User: What is the target?

Reply: An SDR family oxidoreductase from the Bacteroidota/Chlorobiota group. The site spans helices, strands and loops, with exposed hydrophobic side chains among charged ones.

User: Here is the target: MFKDKIAIVTGGTGALGRVIVNHFAAQGMKVYVPVRSMPEFMKVFEQTDETEFRGLPRRYGLPCDATNETDVKEFCDNVVKQEKRIDYLVNTVGGYHPKRNVIDTDRELIEKQLLLNFYTTFFFTKHTLTYFKMSNFGRVVSIGAKPAVETTAGKFAYSFSKMGVVNLMQTLAAEHKDDNITFNSIIPSVIDTPANRESMQNQDFSKWVTPREIAEKCLFLMGNVAKSYSGNVIKMYGNV

And the starting minibinder: MTDEELLRLIVKEAADEFMELGGEDKHFGDVAKKILEKYKDQMPDENHAEAIHAFGVRLYREVKRRKRAQ

Structure prediction before any mutation:
């Protein structure tokens, strides 16, 4: 039963994130999406039919620069001021870089990738954890990347930053083993998105994992049936 | 002033400023933040998430309407 549960989905306007947001909202959740500005939110969700809940929105866009910790804290605090709790966090913010061998990788690229891929997840996880501890309930799922667990040439800065996400989830699972708060990572292979189809046009798309499959796994991990699932690194590679 | 009347006022003010800056989406966030800060003490439960969201939705729709009218 997910009706009126409070979810935050970071990267919720992205190709994967929007599917998770819509899937969660379809369960009756109230889903808060940090966005850099409301045009970003509206371009994705404006045409979504809100009348299915008697005109009560299930999707809320609030301004937040996910790379700015003060913004993230304010976002989380504002959700709790409205809703009195947060139940679920899905971290999907991320981005990769063009192929760059280690010998050609400068410090600035590593720092940029850490900020985008790791610190965004770290900030949201940290500032929702305060509230999970107060309610003694929480479910955190972070979207990793296959290179974070299976090394690939030319992706060091990306892979390293995403390894940090996996480590963060496992560390928090250990710290909270006696709490009703779980932390898991989903590790997709190539996700079937329009952008990936365009960039990899000659591949068999039917082998890729779909955003819907990932959203369904996220939903499973939020439920009471998954209370014993914490610290897991869940590979969702499709046939890749 | 009712909460609805306040919301209409601040949306109008934000839309006016946004259009004066040239109406480009890159200005939307800064204008919205400035106006919300200006009126924060007049809002029930300052930074109330539903009010912040509603403001953003209405501002987006209002500036879209004005752009089409140009």
């Amino acid at each position: 039963m997910f009706k009126d549960k409070i979810a935050i989905v970071t990267g919720g306007t992205g190709a994967l994130g929007r599917v998770i947001v819509n899937h969660f909202a379809a369960q009756g959740m109230k889903v808060y999406v940090p966005v850099r500005s409301m045009p970003e939110f509206m371009k994705v969700f404006e045409q979504t039919d809100e009348t299915e809940f008697r005109g009560l929105p299930r999707r809320y866009g609030l301004p937040c620069d996910a790379t700015n910790e003060t913004d993230v804290k304010e976002f989380c605090d504002n959700v709790v001021k409205q809703e009195k709790r947060i139940d679920y966090l899905v971290n999907t913010v991320g981005g990769y870089h063009p192929k760059r061998n280690v010998i050609d990788t400068d410090r600035e690229l590593i720092e940029k990738q850490l900020l985008l891929n790791f610190y965004t997840t770290f900030f949201f996880t940290k500032h929702t954890l305060t509230y999970f501890k107060m309610s003694n309930f929480g479910r955190v799922v972070s979207i990793g990347a296959k290179p974070a667990v299976e090394t690939t040439a030319g992706k060091f800065a990306y892979s390293f930053s995403k390894m940090g996400v996996v480590n963060l989830m496992q560390t928090l699972a250990a710290e909270h083993k006696d709490d009703n708060i779980t932390f898991n990572s989903i590790i997709p292979s190539v996700i079937d998105t329009p952008a990936n189809r365009e960039s990899m046009q000659n591949q068999d798309f039917s082998k890729w994992v779909t955003p819907r499959e990932i959203a369904e796994k996220c939903l499973f991990l939020m439920g009471n049936v998954a209370k014993s699932y914490s610290g897991n690194v869940i590979k969702m590679y499709g046939n890749v | 002033m009712t909460d609805e009347e306040l919301l209409r006022l601040i949306v109008k003010e934000a839309a006016d400023e946004f259009m004066e800056l040239g109406g480009e989406d890159k200005h939307f966030g800064d204008v919205a933040k400035k106006i919300l800060e200006k009126y924060k003490d007049q809002m029930p439960d300052e930074n109330h998430a539903e009010a912040i969201h509603a403001f953003g939705v209405r501002l987006y729709r209002e500036v879209k309407r004005r752009k089409r009218a140009q």

How do they meet?

Reply: The binder's second and third helices lie against target residues including Met38, Pro39, Met42, Tyr60, Leu62 and Gln82. All structures and outcomes here are computed predictions, untested by experiment.

User: The first step makes Phe28Leu in helix 2 and Ala49Val, Glu50Leu and Tyr60Leu in helix 3. The old aromatics both touch target Pro39, Ala49 meets Leu62, and Glu50 pairs with Lys30. Is predicted binding worse?

Reply: Yes, far worse, with no reliable pose. No single change can be blamed, and the start remains the running best.

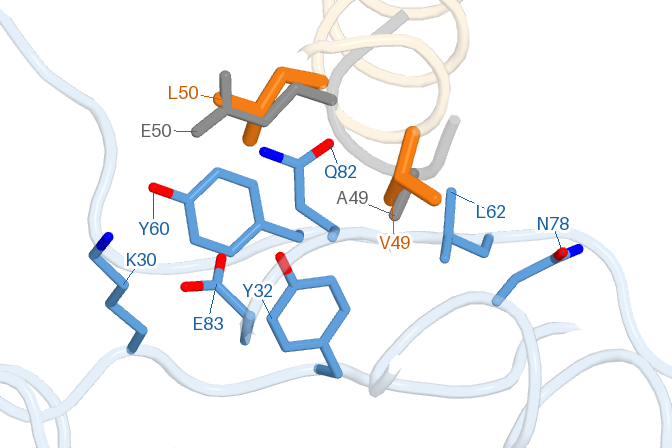
Binder Glu50Leu and Ala49Val near target Lys30, Leu62 and Gln82, with old side chains gray, new ones orange and target residues blue. Only one of the repeated predictions is pictured each time, with dashes for its possible hydrogen bonds; the text follows the consensus of the predictions, so the two can differ.

User: His53Leu replaces a helix 3 ring that rests on target Met38, Phe41 and Tyr60 and hydrogen-bonds to Gly61's backbone. True or false: predicted binding changes very little.

Reply: False; it deteriorates sharply. Leucine keeps only the contact with target Tyr60. The spot probably suits a flat ring with a polar edge.

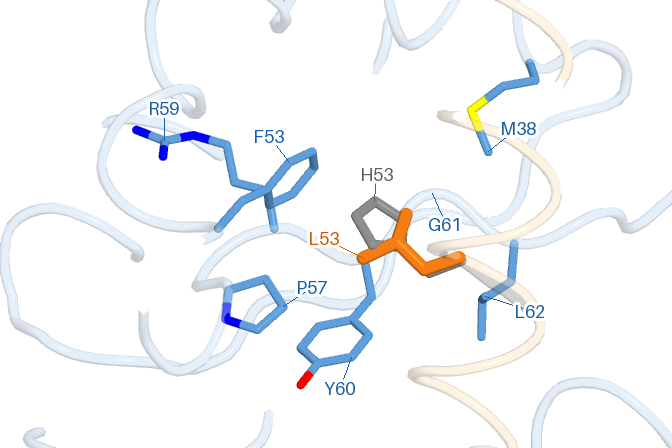
Binder His53Leu near target Met38, Tyr60 and Gly61.

User: What's the likely effect of Phe28Gln, Asn47Gln, Glu50Leu and Arg61Gln? Phe28 covers target Met38 and Pro39, Glu50 pairs with Lys30, Arg61 grazes Met42 and Glu46, and the binder's loop residue Asn47 has no steady partner.

Reply: Likely a loss in binding. Gln28 misses target Met38 and Leu50 cannot form the salt bridge; either could contribute.

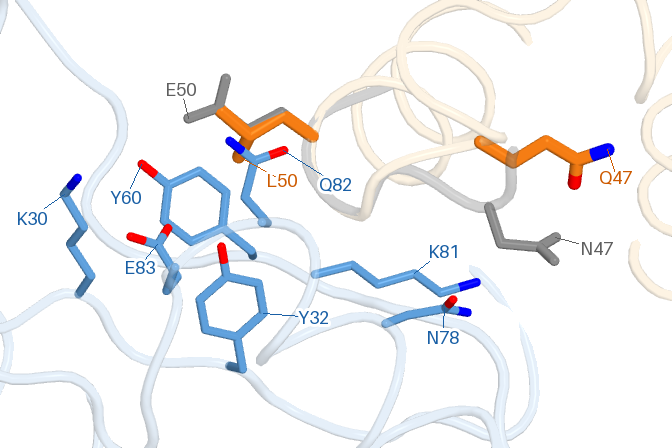
Binder Glu50Leu and Asn47Gln near target Lys30, Tyr60 and Gln82.

User: Gly56, in helix 3, just brushes target Met38. Is Gly56Pro predicted to bind more tightly than the running best?

Reply: No, much more weakly, and no dependable pose emerges. Proline lacks a backbone NH and probably disrupts this interface helix.

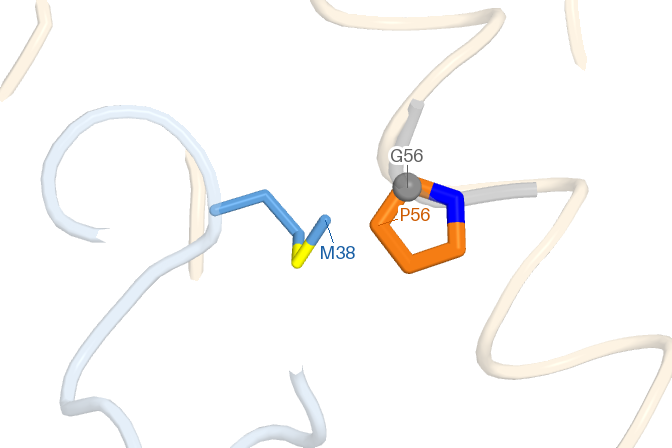
Binder Gly56Pro near target Met38, with the variant laid onto the earlier pose.

User: Take Phe28Ile, Glu50Asp, His53Arg and Lys64Asn. The old residues contact target Pro39, Lys30, Phe41 and Glu46 respectively, among others. Should we expect worse binding?

Reply: Yes, a large predicted loss, with the pose uncertain. Removing the His53 ring is a plausible cause, but it isn't isolated here.

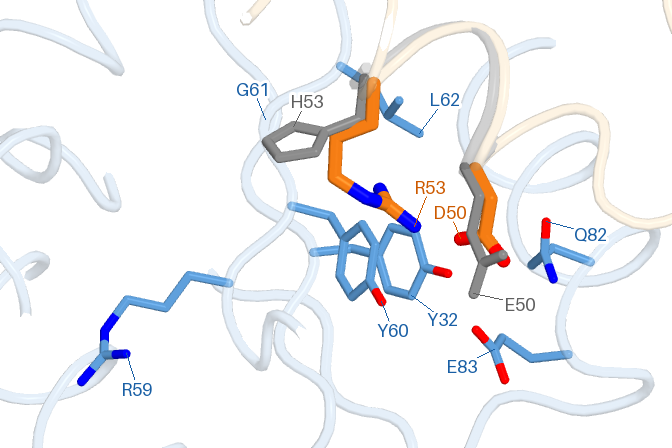
Binder His53Arg and Glu50Asp near target Tyr60, Gly61 and Gln82, with the variant laid onto the earlier pose.

User: Ala49 nestles against target Leu62 and Gln82. True or false: Ala49Arg leaves predicted binding much as it is.

Reply: False; it falls steeply, and the binder finds no convincing placement. A long, charged side chain probably won't fit where a methyl group sat.

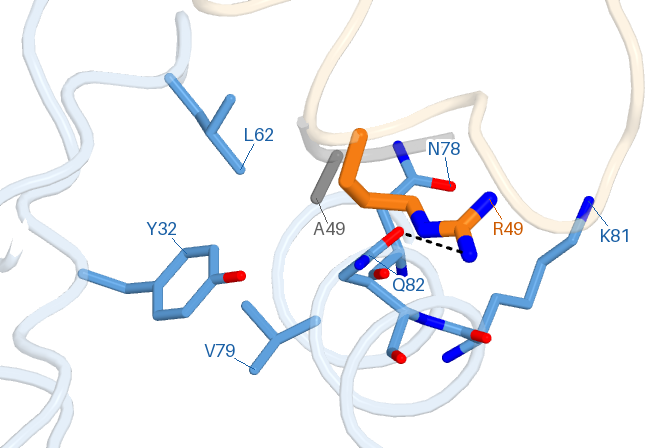
Binder Ala49Arg near target Tyr32, Leu62 and Gln82.

User: What's the likely effect of His48Met, Glu50Ala, His53Tyr and Lys64Asn? His48, early in helix 3, skims target Gln82, His53 binds Gly61's backbone, and Glu50 and Lys64 form salt bridges to target Lys30 and Glu46.

Reply: Likely no real change, so none is kept. Met48 reaches target Asn78, while Tyr53 preserves the ring packing and hydrogen-bonds to Arg59's backbone. Both salt bridges vanish, suggesting they are dispensable, though other changes may compensate.

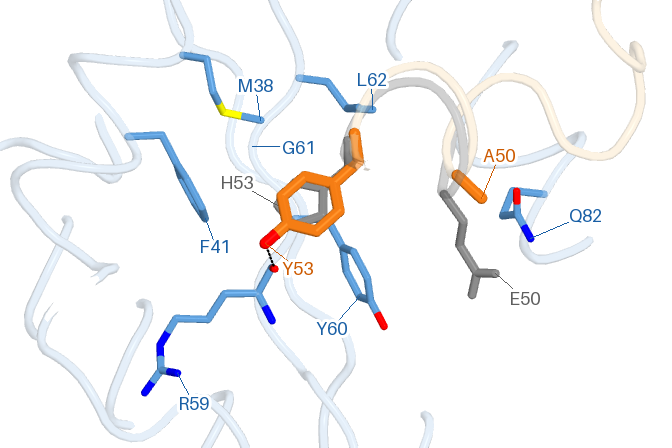
Binder His53Tyr and Glu50Ala near target Phe41, Arg59 and Gln82.

User: Does His48Phe alone, at that light contact with target Gln82, tighten predicted binding?

Reply: No, it is essentially unchanged. Phenylalanine lies against target Asn78 and Lys81, with a backbone hydrogen bond to Gln82, but binder Ala49 loses Leu62. These may cancel out.

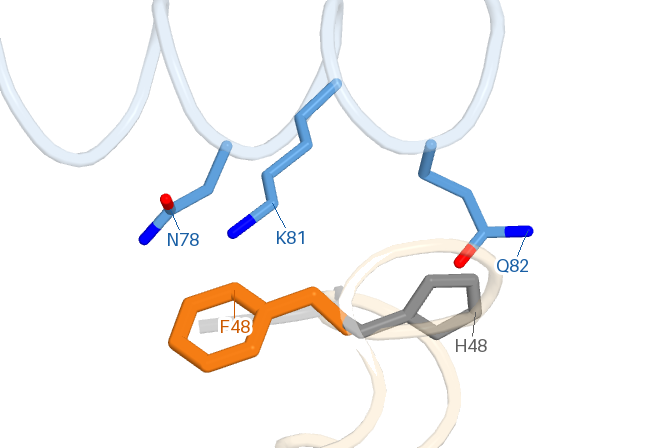
Binder His48Phe beside target Asn78, Lys81 and Gln82.

User: Consider Asn47Leu, Ala49Ser, Glu50Asp and Ile52Tyr. Asn47 has no steady contact, Ala49 and Glu50 touch target Gln82, and Ile52, in helix 3, covers Leu62 and Pro63. Is predicted binding worse?

Reply: Yes, by a wide margin. Ser49 loses target Leu62, Tyr52 only grazes it, and Asp50 gives up the bonds to Lys30 and Gln82. Looser packing across this patch may be responsible.

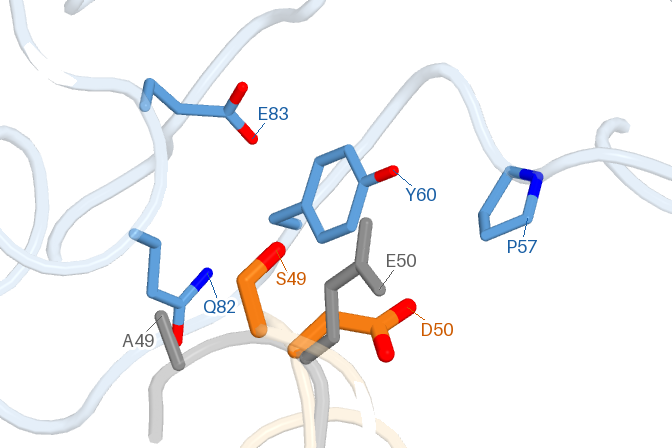
Binder Ala49Ser and Glu50Asp near target Tyr60 and Gln82, with the old binder laid onto the new pose.

User: Ala51, in helix 3, has no steady target contact. True or false: Ala51Met makes little difference to predicted binding.

Reply: False; it improves, and this becomes the running best. Methionine reaches Phe53 in a target loop, and binder Leu7 joins it there. Covering that aromatic ring probably outweighs a few packing contacts lost elsewhere.

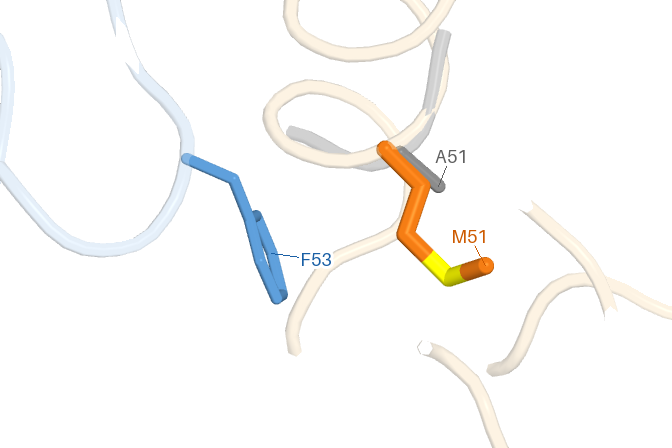
Binder Ala51Met beside target Phe53.

User: From there, what's the likely effect of Met51Leu, Ile52Val, His53Gln and Arg61Phe? The old residues contact target Phe53, Leu62, Phe41 and Thr51 respectively, among others.

Reply: Likely a large loss. Binder Leu51 and Leu7 miss target Phe53, and Phe61 trades the Thr51 hydrogen bond for contact with Met42. Gln53 still bonds to target Gly61 but loses Met38 and Phe41, hinting that the bond alone is insufficient.

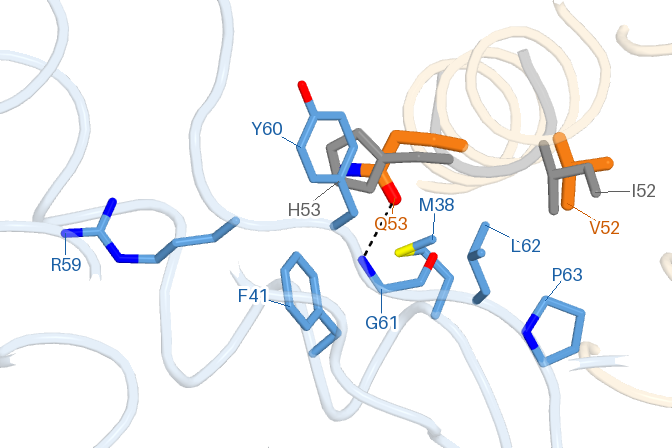
Binder His53Gln and Ile52Val near target Phe41, Gly61 and Leu62.

User: Do Phe28Ser, Ala49Leu, Tyr60Trp and Lys64Tyr tighten predicted binding? The old aromatics share target Pro39, Ala49 now sits against Tyr32 and Gln82, and Lys64 brushes Glu46.

Reply: No; it is far weaker, with no trustworthy pose. Crowding at binder position 49 would fit the arginine result, though the other changes may matter too.

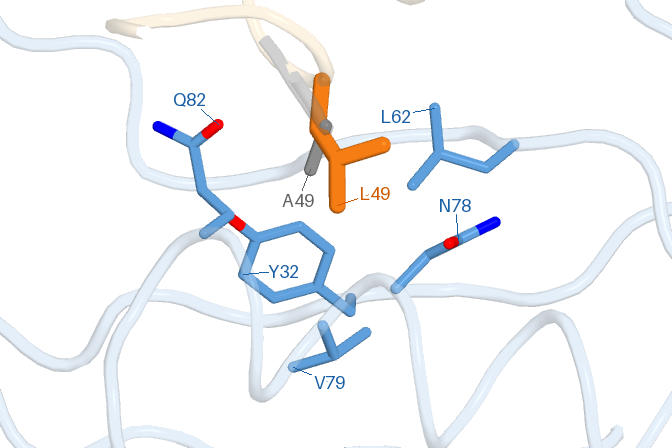
Binder Ala49Leu near target Tyr32, Leu62 and Gln82.

User: Now Leu9Lys and Phe18Val in helix 1, with Met43Phe and Asn47Leu in the loop. Only Asn47 touches the target, lightly, at Phe53 and Gln82. Is predicted binding worse?

Reply: No, better, and all four enter the running best. None gains a contact itself. Elsewhere, binder Arg61 pairs with target Glu46 and Asp25 regains Pro39, while Phe28 loses Met38. The contacts don't clearly explain the gain or credit any one change.

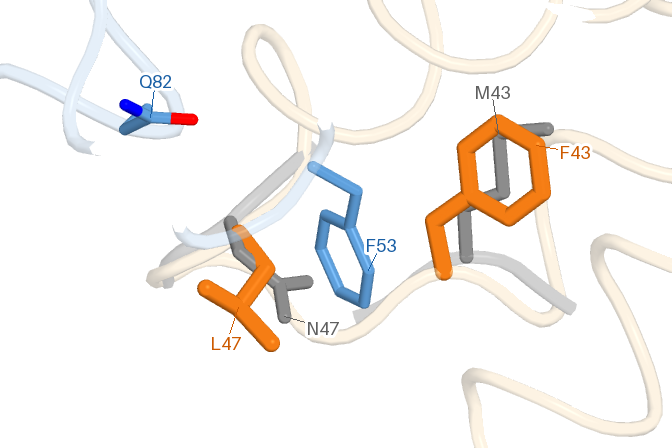
Binder Asn47Leu and Met43Phe, shown with target Phe53 and Gln82.

User: Arg58, in helix 3, grazes target Phe53. True or false: Arg58Lys hardly alters predicted binding.

Reply: True, so it isn't kept. Lysine preserves the charge and the glancing contact. Binder Asp3 and Glu4 also reach target Phe53, without evident benefit.

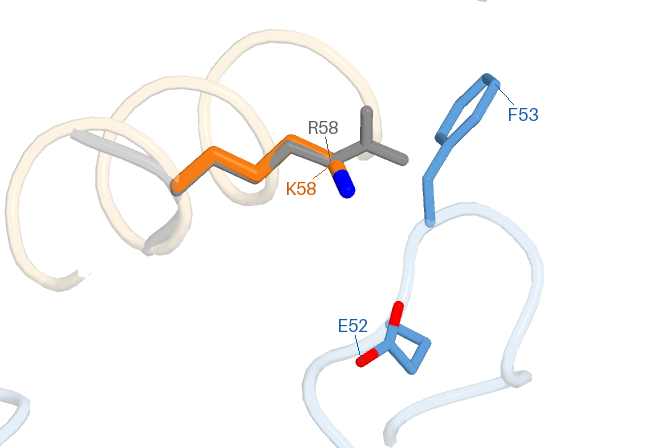
Binder Arg58Lys near target Glu52 and Phe53.

User: Ala54, on the same helix, rests against target Phe53. What's the likely effect of Ala54Gln?

Reply: Likely no real change, and alanine stays. Glutamine has no steady partner, so that small contact appears dispensable. Elsewhere, binder Glu50 gains a hydrogen bond to target Tyr60 as Arg61 loses one to Thr51.

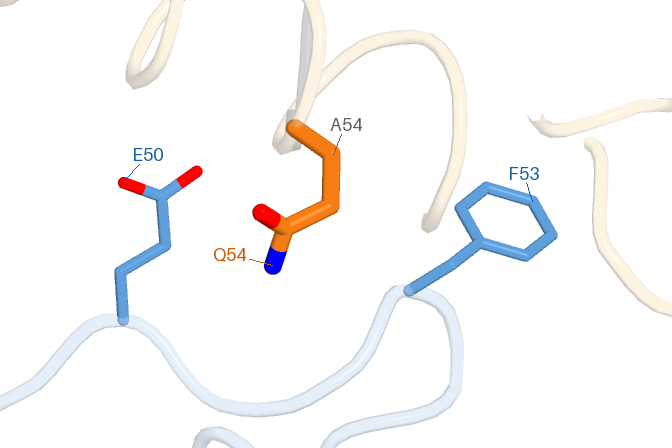
Binder Ala54Gln near target Glu50 and Phe53.

User: The binder's loop residue Glu46 lightly touches target Gln82. Is Glu46Lys predicted to bind more tightly?

Reply: No, more weakly. Lysine makes no lasting contact, and despite some new contacts nearby, binder Asp45 loses target Lys81 and His48 loses Asn78. The charge reversal may shift the loop.

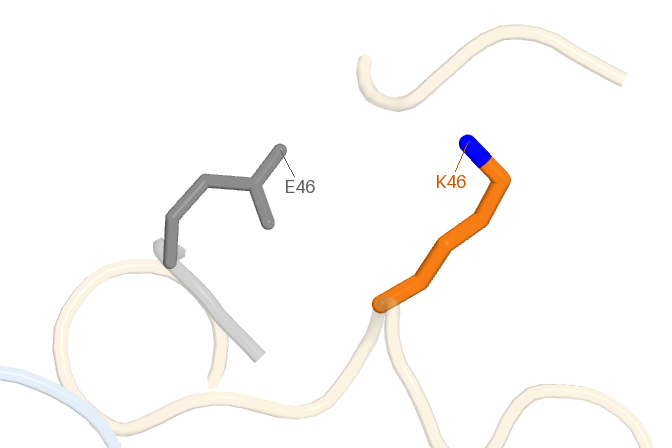
Binder Glu46Lys, with the old binder laid onto the new pose and no target residue close enough to draw.

User: Which design comes out best?

Reply: The one carrying Ala51Met, Leu9Lys, Phe18Val, Met43Phe and Asn47Leu. It is predicted to bind far better than the start, with a confidently modelled interface.

Its sequence is: MTDEELLRKIVKEAADEVMELGGEDKHFGDVAKKILEKYKDQFPDELHAEMIHAFGVRLYREVKRRKRAQ

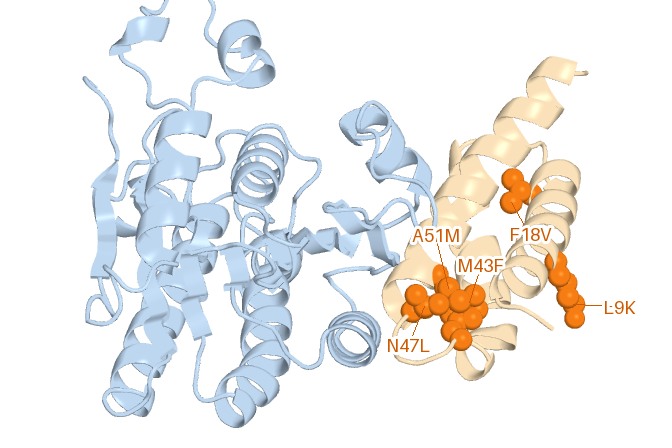
The whole final complex, with the target pale blue, the binder pale orange and side chains that differ from the start as orange spheres.

User: What does this target want from a binder?

Reply: The predictions favor an intact third helix carrying most of the interface. At binder position 53, they favor a ring with a polar edge, histidine or possibly tyrosine, against target Phe41, Tyr60 and the neighboring backbone. They also favor a small alanine at 49 beside target Tyr32 and Gln82, and methionine at 51 to cover target Phe53.

Binder Ile52 on target Leu62 and Pro63, and binder Phe28 and Tyr60 around target Pro39, seem worth keeping, though none was changed alone. Binder positions 48, 54 and 58 tolerate the substitutions tried. The predictions argue against leucine at 53, bulk at 49, proline at 56 and lysine at 46.